The target was a prophage protein, or possibly one domain of it, with this sequence: MGLDIYIETQPKNDLNNEASRKRVAYFRKFNALVGWMERNVGEVENCELLELTMNDICFLKAHLMHINESNCEEYLPTREGFFFGSQEYDEGYWHDVGELKELVEDLIKNHDFHNNRLTFCAWW

The starting design was a 68-residue minibinder: EEPLPAFLREAARRWQAPPTRPPRDVYFAYYVVITDDLEQNPDRFTEEDREQFLDRMERFARRAARRA

Predicted starting complex, target first:
């Protein structure tokens, strides 16, 4: 029980074919990312897809590169929710930040945003 | 070196009044990261992508100016 986050890609001309959907990332209880999506992309609803653009990913990267232990509560705060996990800026938080940095670098370099939909989806 | 887009130069200029505690202002730091991506991956960005960045940075700069 708890917050699961999926980042997935799918060809825009094949959205009705489940076999064409690919997971590019998974996070468990990275609740701060939910908060970021709500503030910067759009409403986050349980098990609903939220499309991410190249602009969103670059803006997210800028947040990730900016934050440190002194300012993270201001720029990438945790987000409260039942079963959403720790509200501490602890080792798990910074591990997830590191994983997300690697993901956004890869997406900017390699993901074809014009022909493929990139989505965020949270389950809780 | 390519000149900064005029809007981003103006936004960066407005927030350069120093805070009492450096480091750089948030939107200037974000500008540096985004510009680096545009320079390192130029074939990854269309003209539309660049225009969307300018629009987002303008909105971000307005929020930062409101806090100043």
């Amino acid at each position: 029980m708890g917050l699961d986050i999926y980042i997935e890609t799918q060809p825009k001309n094949d959205l009705n074919n489940e076999a064409s959907r690919k997971r590019v990332a998974y996070f468990r209880k990275f609740n701060a990312l939910v908060g970021w999506m709500e503030r910067n992309v759009g409403e986050v609803e349980n098990c609903e897809l939220l499309e991410l653009t190249m602009n969103d990913i670059c803006f997210l990267k800028a947040h990730l590169m900016h934050i440190n232990e002194s300012n993270c509560e201001e720029y990438l705060p945790t987000r409260e929710g039942f079963f959403f996990g720790s509200q501490e800026y602890d080792e798990g938080y910074w591990h997830d930040v590191g994983e997300l940095k690697e993901l956004v670098e890869d997406l900017i370099k390699n993901h074809d945003f014009h022909n493929n939909r990139l989505t965020f989806c949270a389950w809780w | 070196e390519e000149p900064l887009p005029a809007f981003l130069r103006e936004a960066a200029r407005r927030w350069q009044a120093p805070p009492t505690r450096p480091p750089r202002d948030v939107y200037f730091a974000y500008y540096v990261v985004i510009t680096d991506d545009l320079e390192q991956n130029p074939d990854r960005f269309t003209e539309e992508d660049r225009e969307q960045f300018l629009d987002r940075m303008e909105r971000f700069a307005r929020r930062a100016a409101r806090r100043a």

The site was a mostly helical face of the target, with a nonpolar strip formed by M54, C58, F59, A62 and M65, and polar N55 and D56 beside it. The binder covered it with its second helix (V26, Y30, V33, D37), a loop (R44, F45) and its third helix (Q52, F53, R56, F60). All structures and binding changes described here were predicted by computer, and none was measured experimentally.

The first step changed I to V at position 34, which was predicted to stabilize the complex. On the second helix, isoleucine had only grazed target C58 and A62, whereas valine, one carbon smaller, settled against C58, perhaps fitting the space better. Binder Q52 gained hydrogen bonds to target T53 and D56, while binder D37 lost its salt bridge to target K61. This variant became the current lead.

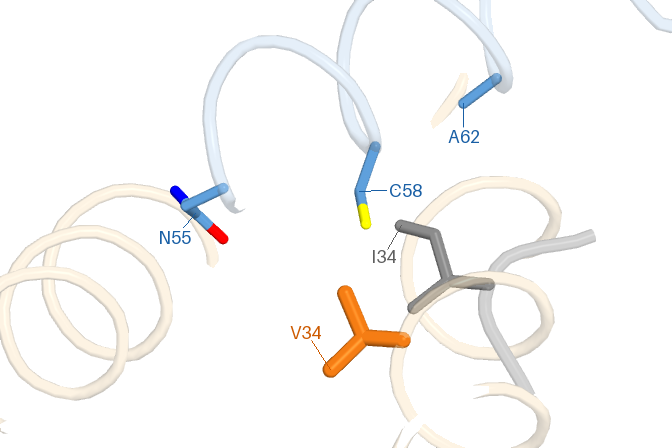
I to V at position 34, with the old side chain in gray, the new one in orange, and target N55, C58 and A62 in blue. Dashes in these pictures mark polar contacts in a single prediction; the discussion ignores those that don't recur across predictions.

Step two combined Y to L at position 30, D to V at position 37 and M to L at position 57, and predicted binding was far weaker. Binder Y30 had hydrogen-bonded to target N55 and rested on C58 and F59, while the other two residues had made little contact. Losing the ring and hydroxyl was a plausible cause, but the variant could not be placed reliably on the target.

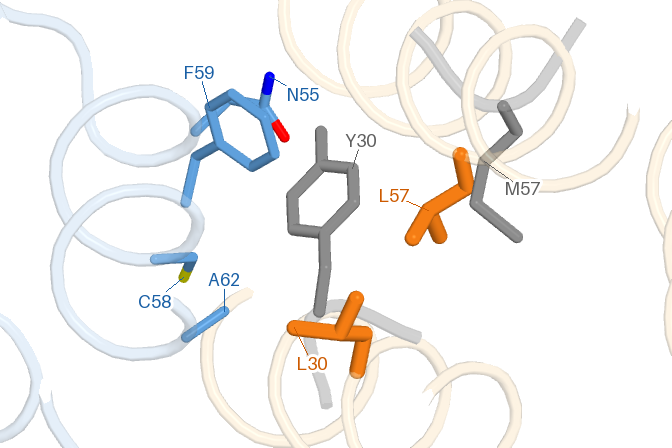
Y to L at position 30 and M to L at position 57, with target N55, C58, F59 and A62.

Pairing Y to L at position 30 with R to K at position 56, in step three, was predicted to destabilize the complex severely. Binder R56, on the third helix, had formed a salt bridge with target D56, hydrogen-bonded to the backbone of N40 and leaned on F59. Both substitutions thus altered residues touching target F59, and no dependable binding arrangement emerged.

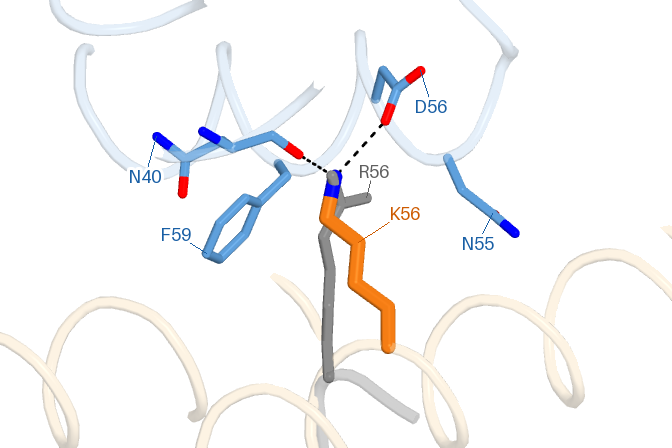
R to K at position 56, near target N40, N55, D56 and F59.

Step four made A to L at position 29, V to A at position 34 and R to E at position 44, which together were predicted to diminish binding sharply. In the lead, binder A29 touched target A62, binder V34 touched target C58, and binder R44 lay along target M54 while hydrogen-bonding to the backbone of I108. A glutamate side chain cannot donate such a bond, though the uncertain structure left the blame unassigned.

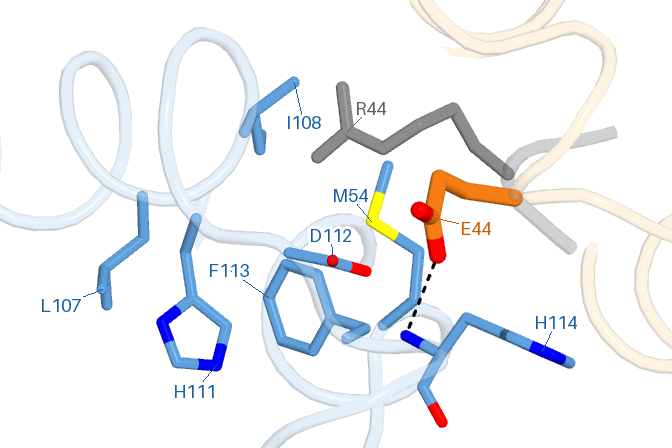
R to E at position 44, with target M54, I108, H111 and their neighbors.

In step five, A to I at position 29 left predicted binding about the same. The larger side chain kept the contact with target A62 and reached M65 and H66, but binder V33 lost its hold on target M65. The new packing may simply have offset the old, and the substitution was not kept.

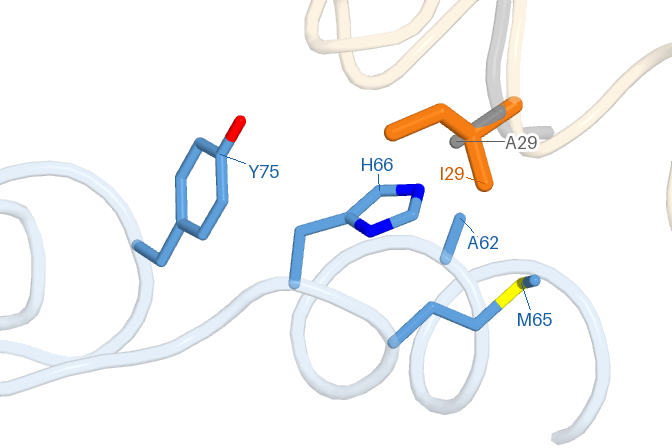
A to I at position 29, facing target A62, M65, H66 and Y75.

Step six brought P to Y at position 23, R to F at position 44 and R to S at position 56, and predicted binding fell steeply. The backbone of binder P23 had hydrogen-bonded to target Y75, and the two arginines had bonded to the target backbone at I108 and N40. Neither phenylalanine nor serine offers arginine's long, charged reach, which may explain why the binder found no convincing position.

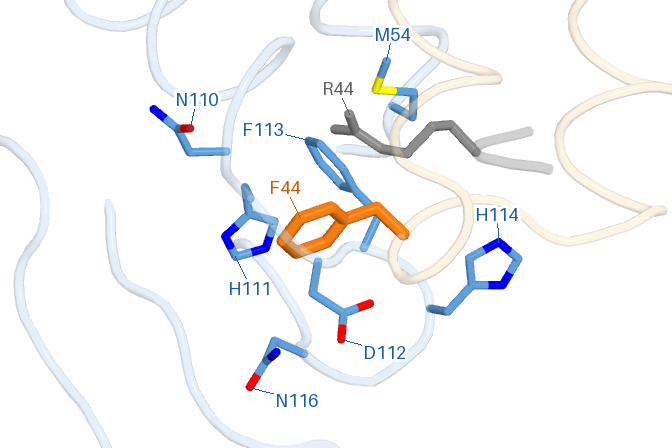
R to F at position 44, with target residues including M54, H111 and F113.

Step seven tried R to K at position 56 alone, and the predicted stability of the complex was essentially unchanged. Lysine stayed against target F59 but gave up the bonds to N40 and D56, so these appeared dispensable. The lead kept its arginine. The result also pointed to the leucine at position 30 as the damaging substitution in step three, at least in that background.

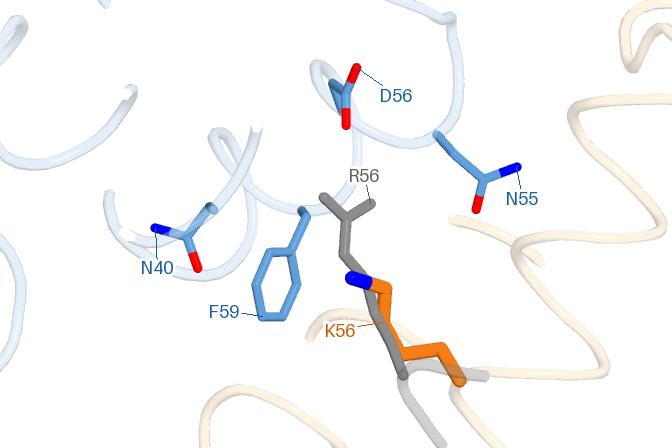
R to K at position 56, beside target N40, N55, D56 and F59.

With R to Y at position 44, D to Q at position 49 and R to W at position 56, step eight gave much weaker predicted binding. Binder D49 had only skimmed target T53, M54 and N55, whereas both arginines had been well engaged. Rigid, neutral rings may have been poor replacements for these flexible cations, but there was no trustworthy structure to check.

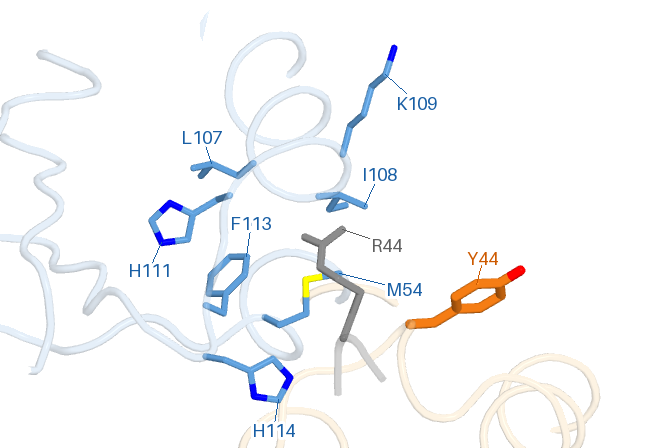
R to Y at position 44, with target M54, I108, H111 and nearby residues.

Step nine, R to Q at position 56, was predicted to destabilize the complex greatly. Glutamine can form hydrogen bonds but is shorter and uncharged, and with it the binder had no well-defined placement. Since lysine had been tolerated, the likely requirement was a long, positive side chain near target D56 and F59, even without a direct salt bridge.

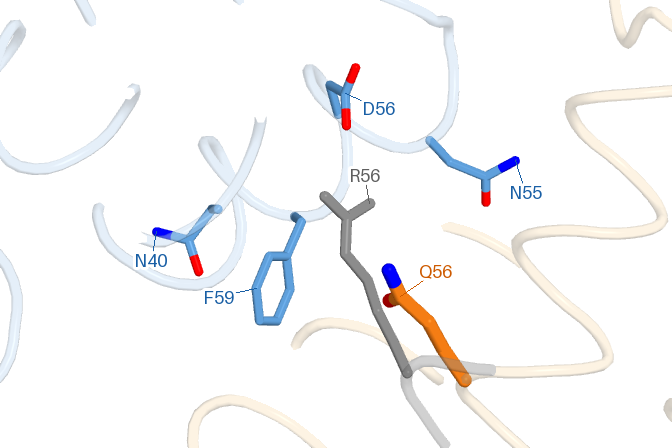
R to Q at position 56, with target N40, N55, D56 and F59.

Step ten introduced A to P at position 29, V to P at position 33 and R to E at position 44, and was expected to diminish binding heavily. Binder V33 had nestled among target C58, K61 and M65. Proline lacks the backbone hydrogen that a helix uses, so two of them may have distorted the second helix. The charge reversal in the loop was also suspect, and the modelled complex was too uncertain to separate these causes.

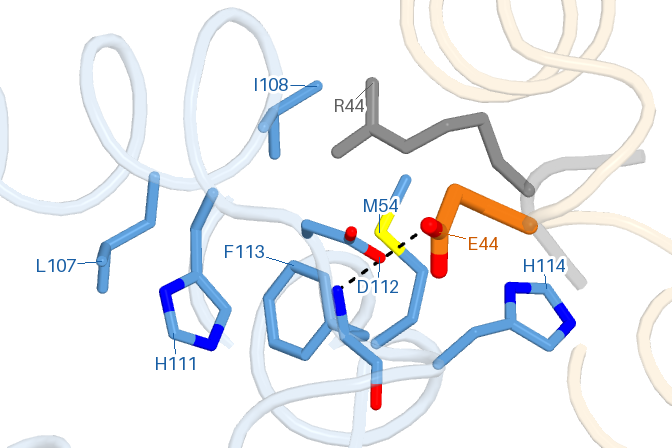
R to E at position 44, near target M54, I108, H111 and D112.

Step eleven joined D to V at position 37, Q to E at position 52 and R to K at position 56, and was predicted to boost binding greatly. The contacts did not explain why. Binder V37 only brushed target I108, and binder K56 only brushed target N40. Binder E52 kept the hydrogen bond to target T53 and the contact with N55, but put a negative charge close to target D56. Lysine alone had made no difference, so the gain presumably needed at least one of the other substitutions. All three passed into the current lead.

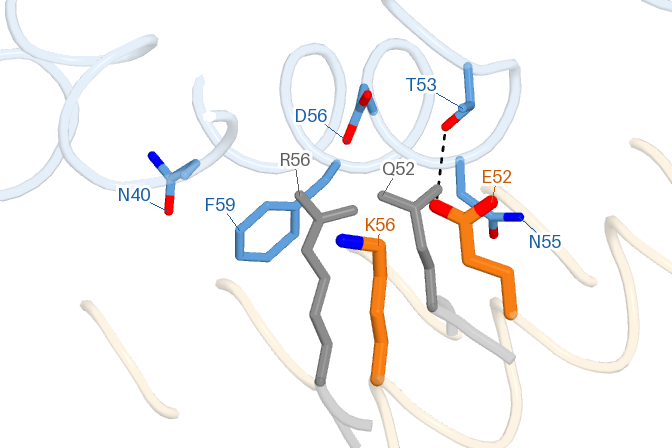
Q to E at position 52 and R to K at position 56, with target N40, T53, N55, D56 and F59.

In step twelve, A to P at position 29 and Y to L at position 30 made predicted binding stronger. The binder shifted on the target: P29 met target H66 instead of A62 and M65, and L30 lay against target F59 and H63, without tyrosine's bond to N55. Binder V26 moved from target F59 and H63 to E74 and Y75, and binder V37 gained target C58. Leucine had fared badly here earlier, so it probably depended on the neighboring proline or on the substitutions from step eleven. The pair was carried forward.

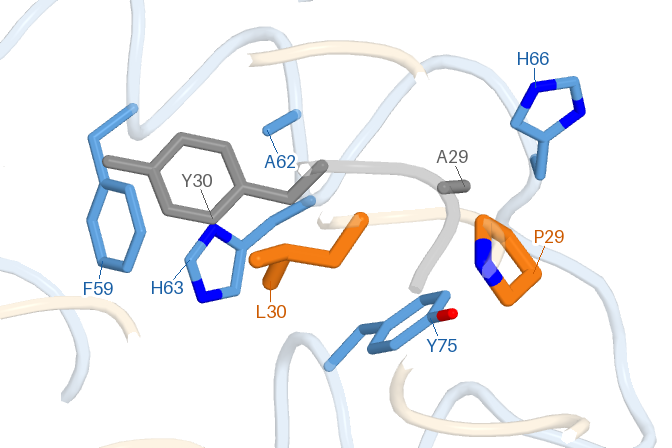
A to P at position 29 and Y to L at position 30, with target F59, A62, H63, H66 and Y75.

V to P at position 33 with A to V at position 64, in step thirteen, was predicted to destabilize the complex badly. Binder V33 had sat against target K61, A62 and M65, while binder A64 had hardly reached target E74. A proline this far into the second helix seemed the likelier cause, though it was not tested alone and no clear binding mode resulted.

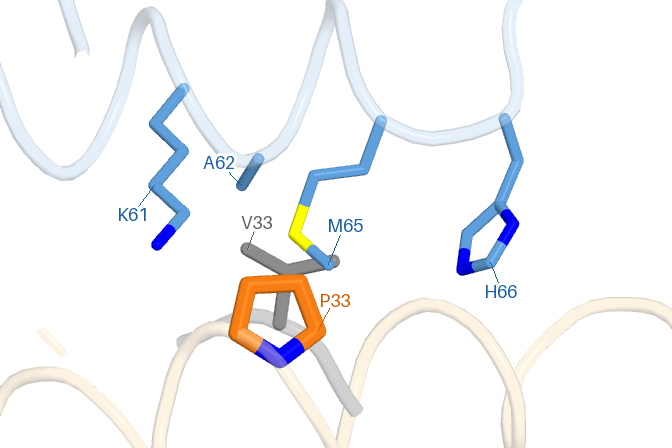
V to P at position 33, opposite target K61, A62, M65 and H66.

Step fourteen made V to D at position 33, R to H at position 44 and F to D at position 60, and modelled binding was far weaker. Binder F60 had rested on target H63 and Y75. Aspartate there and at position 33 put charges where nonpolar groups had packed, which is usually costly, and histidine may have been too short to reach the backbone of target I108. The variant's own contacts could not be established.

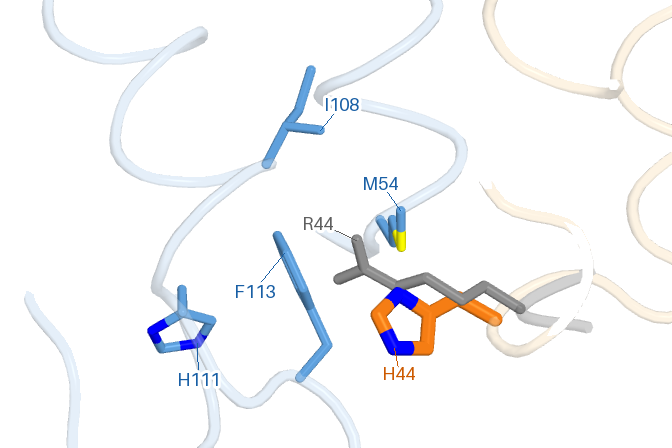
R to H at position 44, with target M54, I108, H111 and F113.

Step fifteen changed only F to L at position 60, and was predicted to diminish binding drastically. Leucine preserved the nonpolar character, yet the binder no longer docked convincingly. This suggested that target H63 and Y75 needed the size or flat face of an aromatic ring.

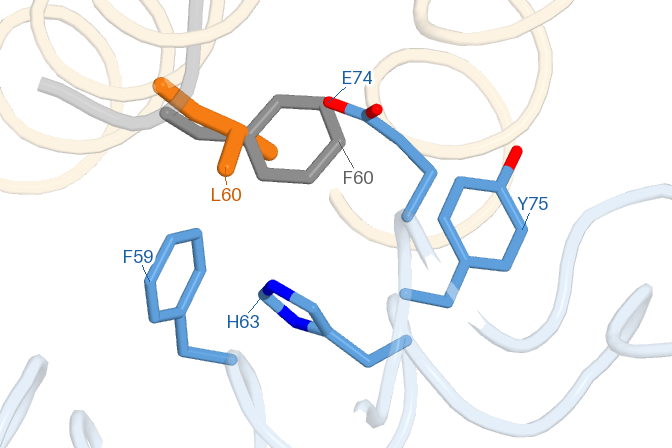
F to L at position 60, among target F59, H63, E74 and Y75.

After P to R at position 5 and V to I at position 26, in step sixteen, predicted binding was much weaker. Position 5, on the first helix, had no consistent target contact with either residue. Binder V26 had touched target E74 and made a backbone hydrogen bond to Y75, whereas isoleucine lay on target F59, A62 and H63 in a different overall arrangement. Its extra bulk may have displaced the binder, although an indirect effect of the arginine remained possible.

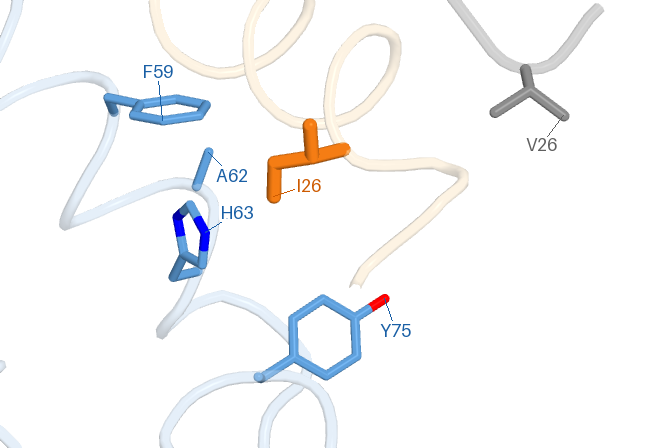
V to I at position 26, with target F59, A62, H63 and Y75.

Step seventeen combined R to V at position 44, K to L at position 56 and R to G at position 63, and was predicted to destabilize the complex profoundly. In the current lead, binder K56 had a salt bridge to target D56, a hydrogen bond to N55 and contact with F59. Binder R63 lay against target R39 despite their like charges. No reliable structure emerged, and the loss fitted a need for positive charge at position 56 without isolating it.

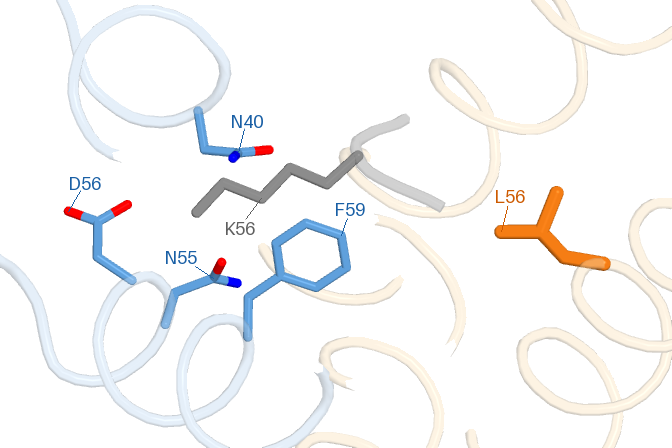
K to L at position 56, near target N40, N55, D56 and F59.

In step eighteen, M to L at position 57 weakened predicted binding. Leucine pressed against target F59, which methionine had scarcely reached, and binder L30 gained target A62. However, binder F60 lost target H63, so the added packing may have come at the expense of a more valuable contact. The lead kept its methionine.

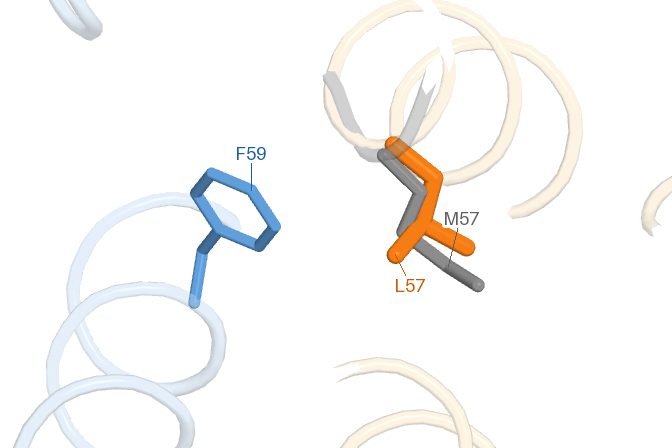
M to L at position 57, next to target F59.

The best design overall was the lead from step twelve, with a confidently modelled interface and far stronger predicted binding than the start. It carried P29, L30, V34, V37, E52 and K56 as its substituted residues: EEPLPAFLREAARRWQAPPTRPPRDVYFPLYVVVTDVLEQNPDRFTEEDREEFLDKMERFARRAARRA

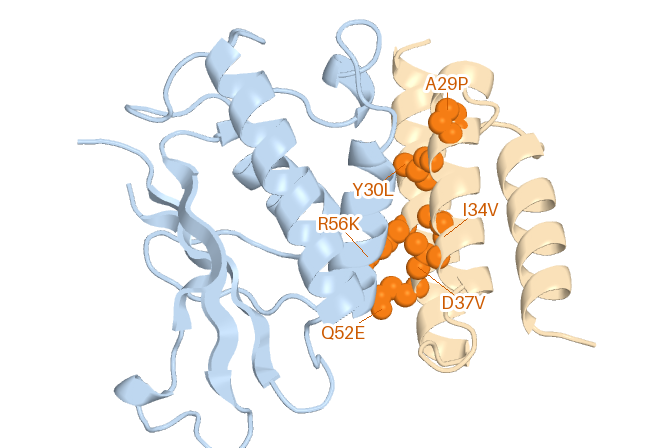
The whole final complex, with the target in pale blue, the binder in pale orange, and side chains that differ from the start as orange spheres.

Taken together, the predictions favored a binder that covered the target's nonpolar strip with compact side chains on the second helix (L30, V33, V37) and with the rings of F45 and F53. Valine was preferred to isoleucine at position 34. Single substitutions argued most clearly for phenylalanine at position 60, against target H63 and Y75, and for lysine or arginine at position 56, near target D56. Around this core, binder R44 held the backbone of target I108, binder V26 met target E74 and Y75, and binder R67 formed a salt bridge with target E74. The binder's V37, E52 and K56 improved predictions as a group, as did P29 with L30, so each set is safest kept together.

The predictions disfavored neutral residues at position 56 and leucine at position 57 or 60. Every variant that replaced binder R44, or put proline or aspartate at position 33, also fared poorly, though always alongside other substitutions. Extra contact alone, as with isoleucine at position 29 or leucine at position 57, was not enough to strengthen predicted binding.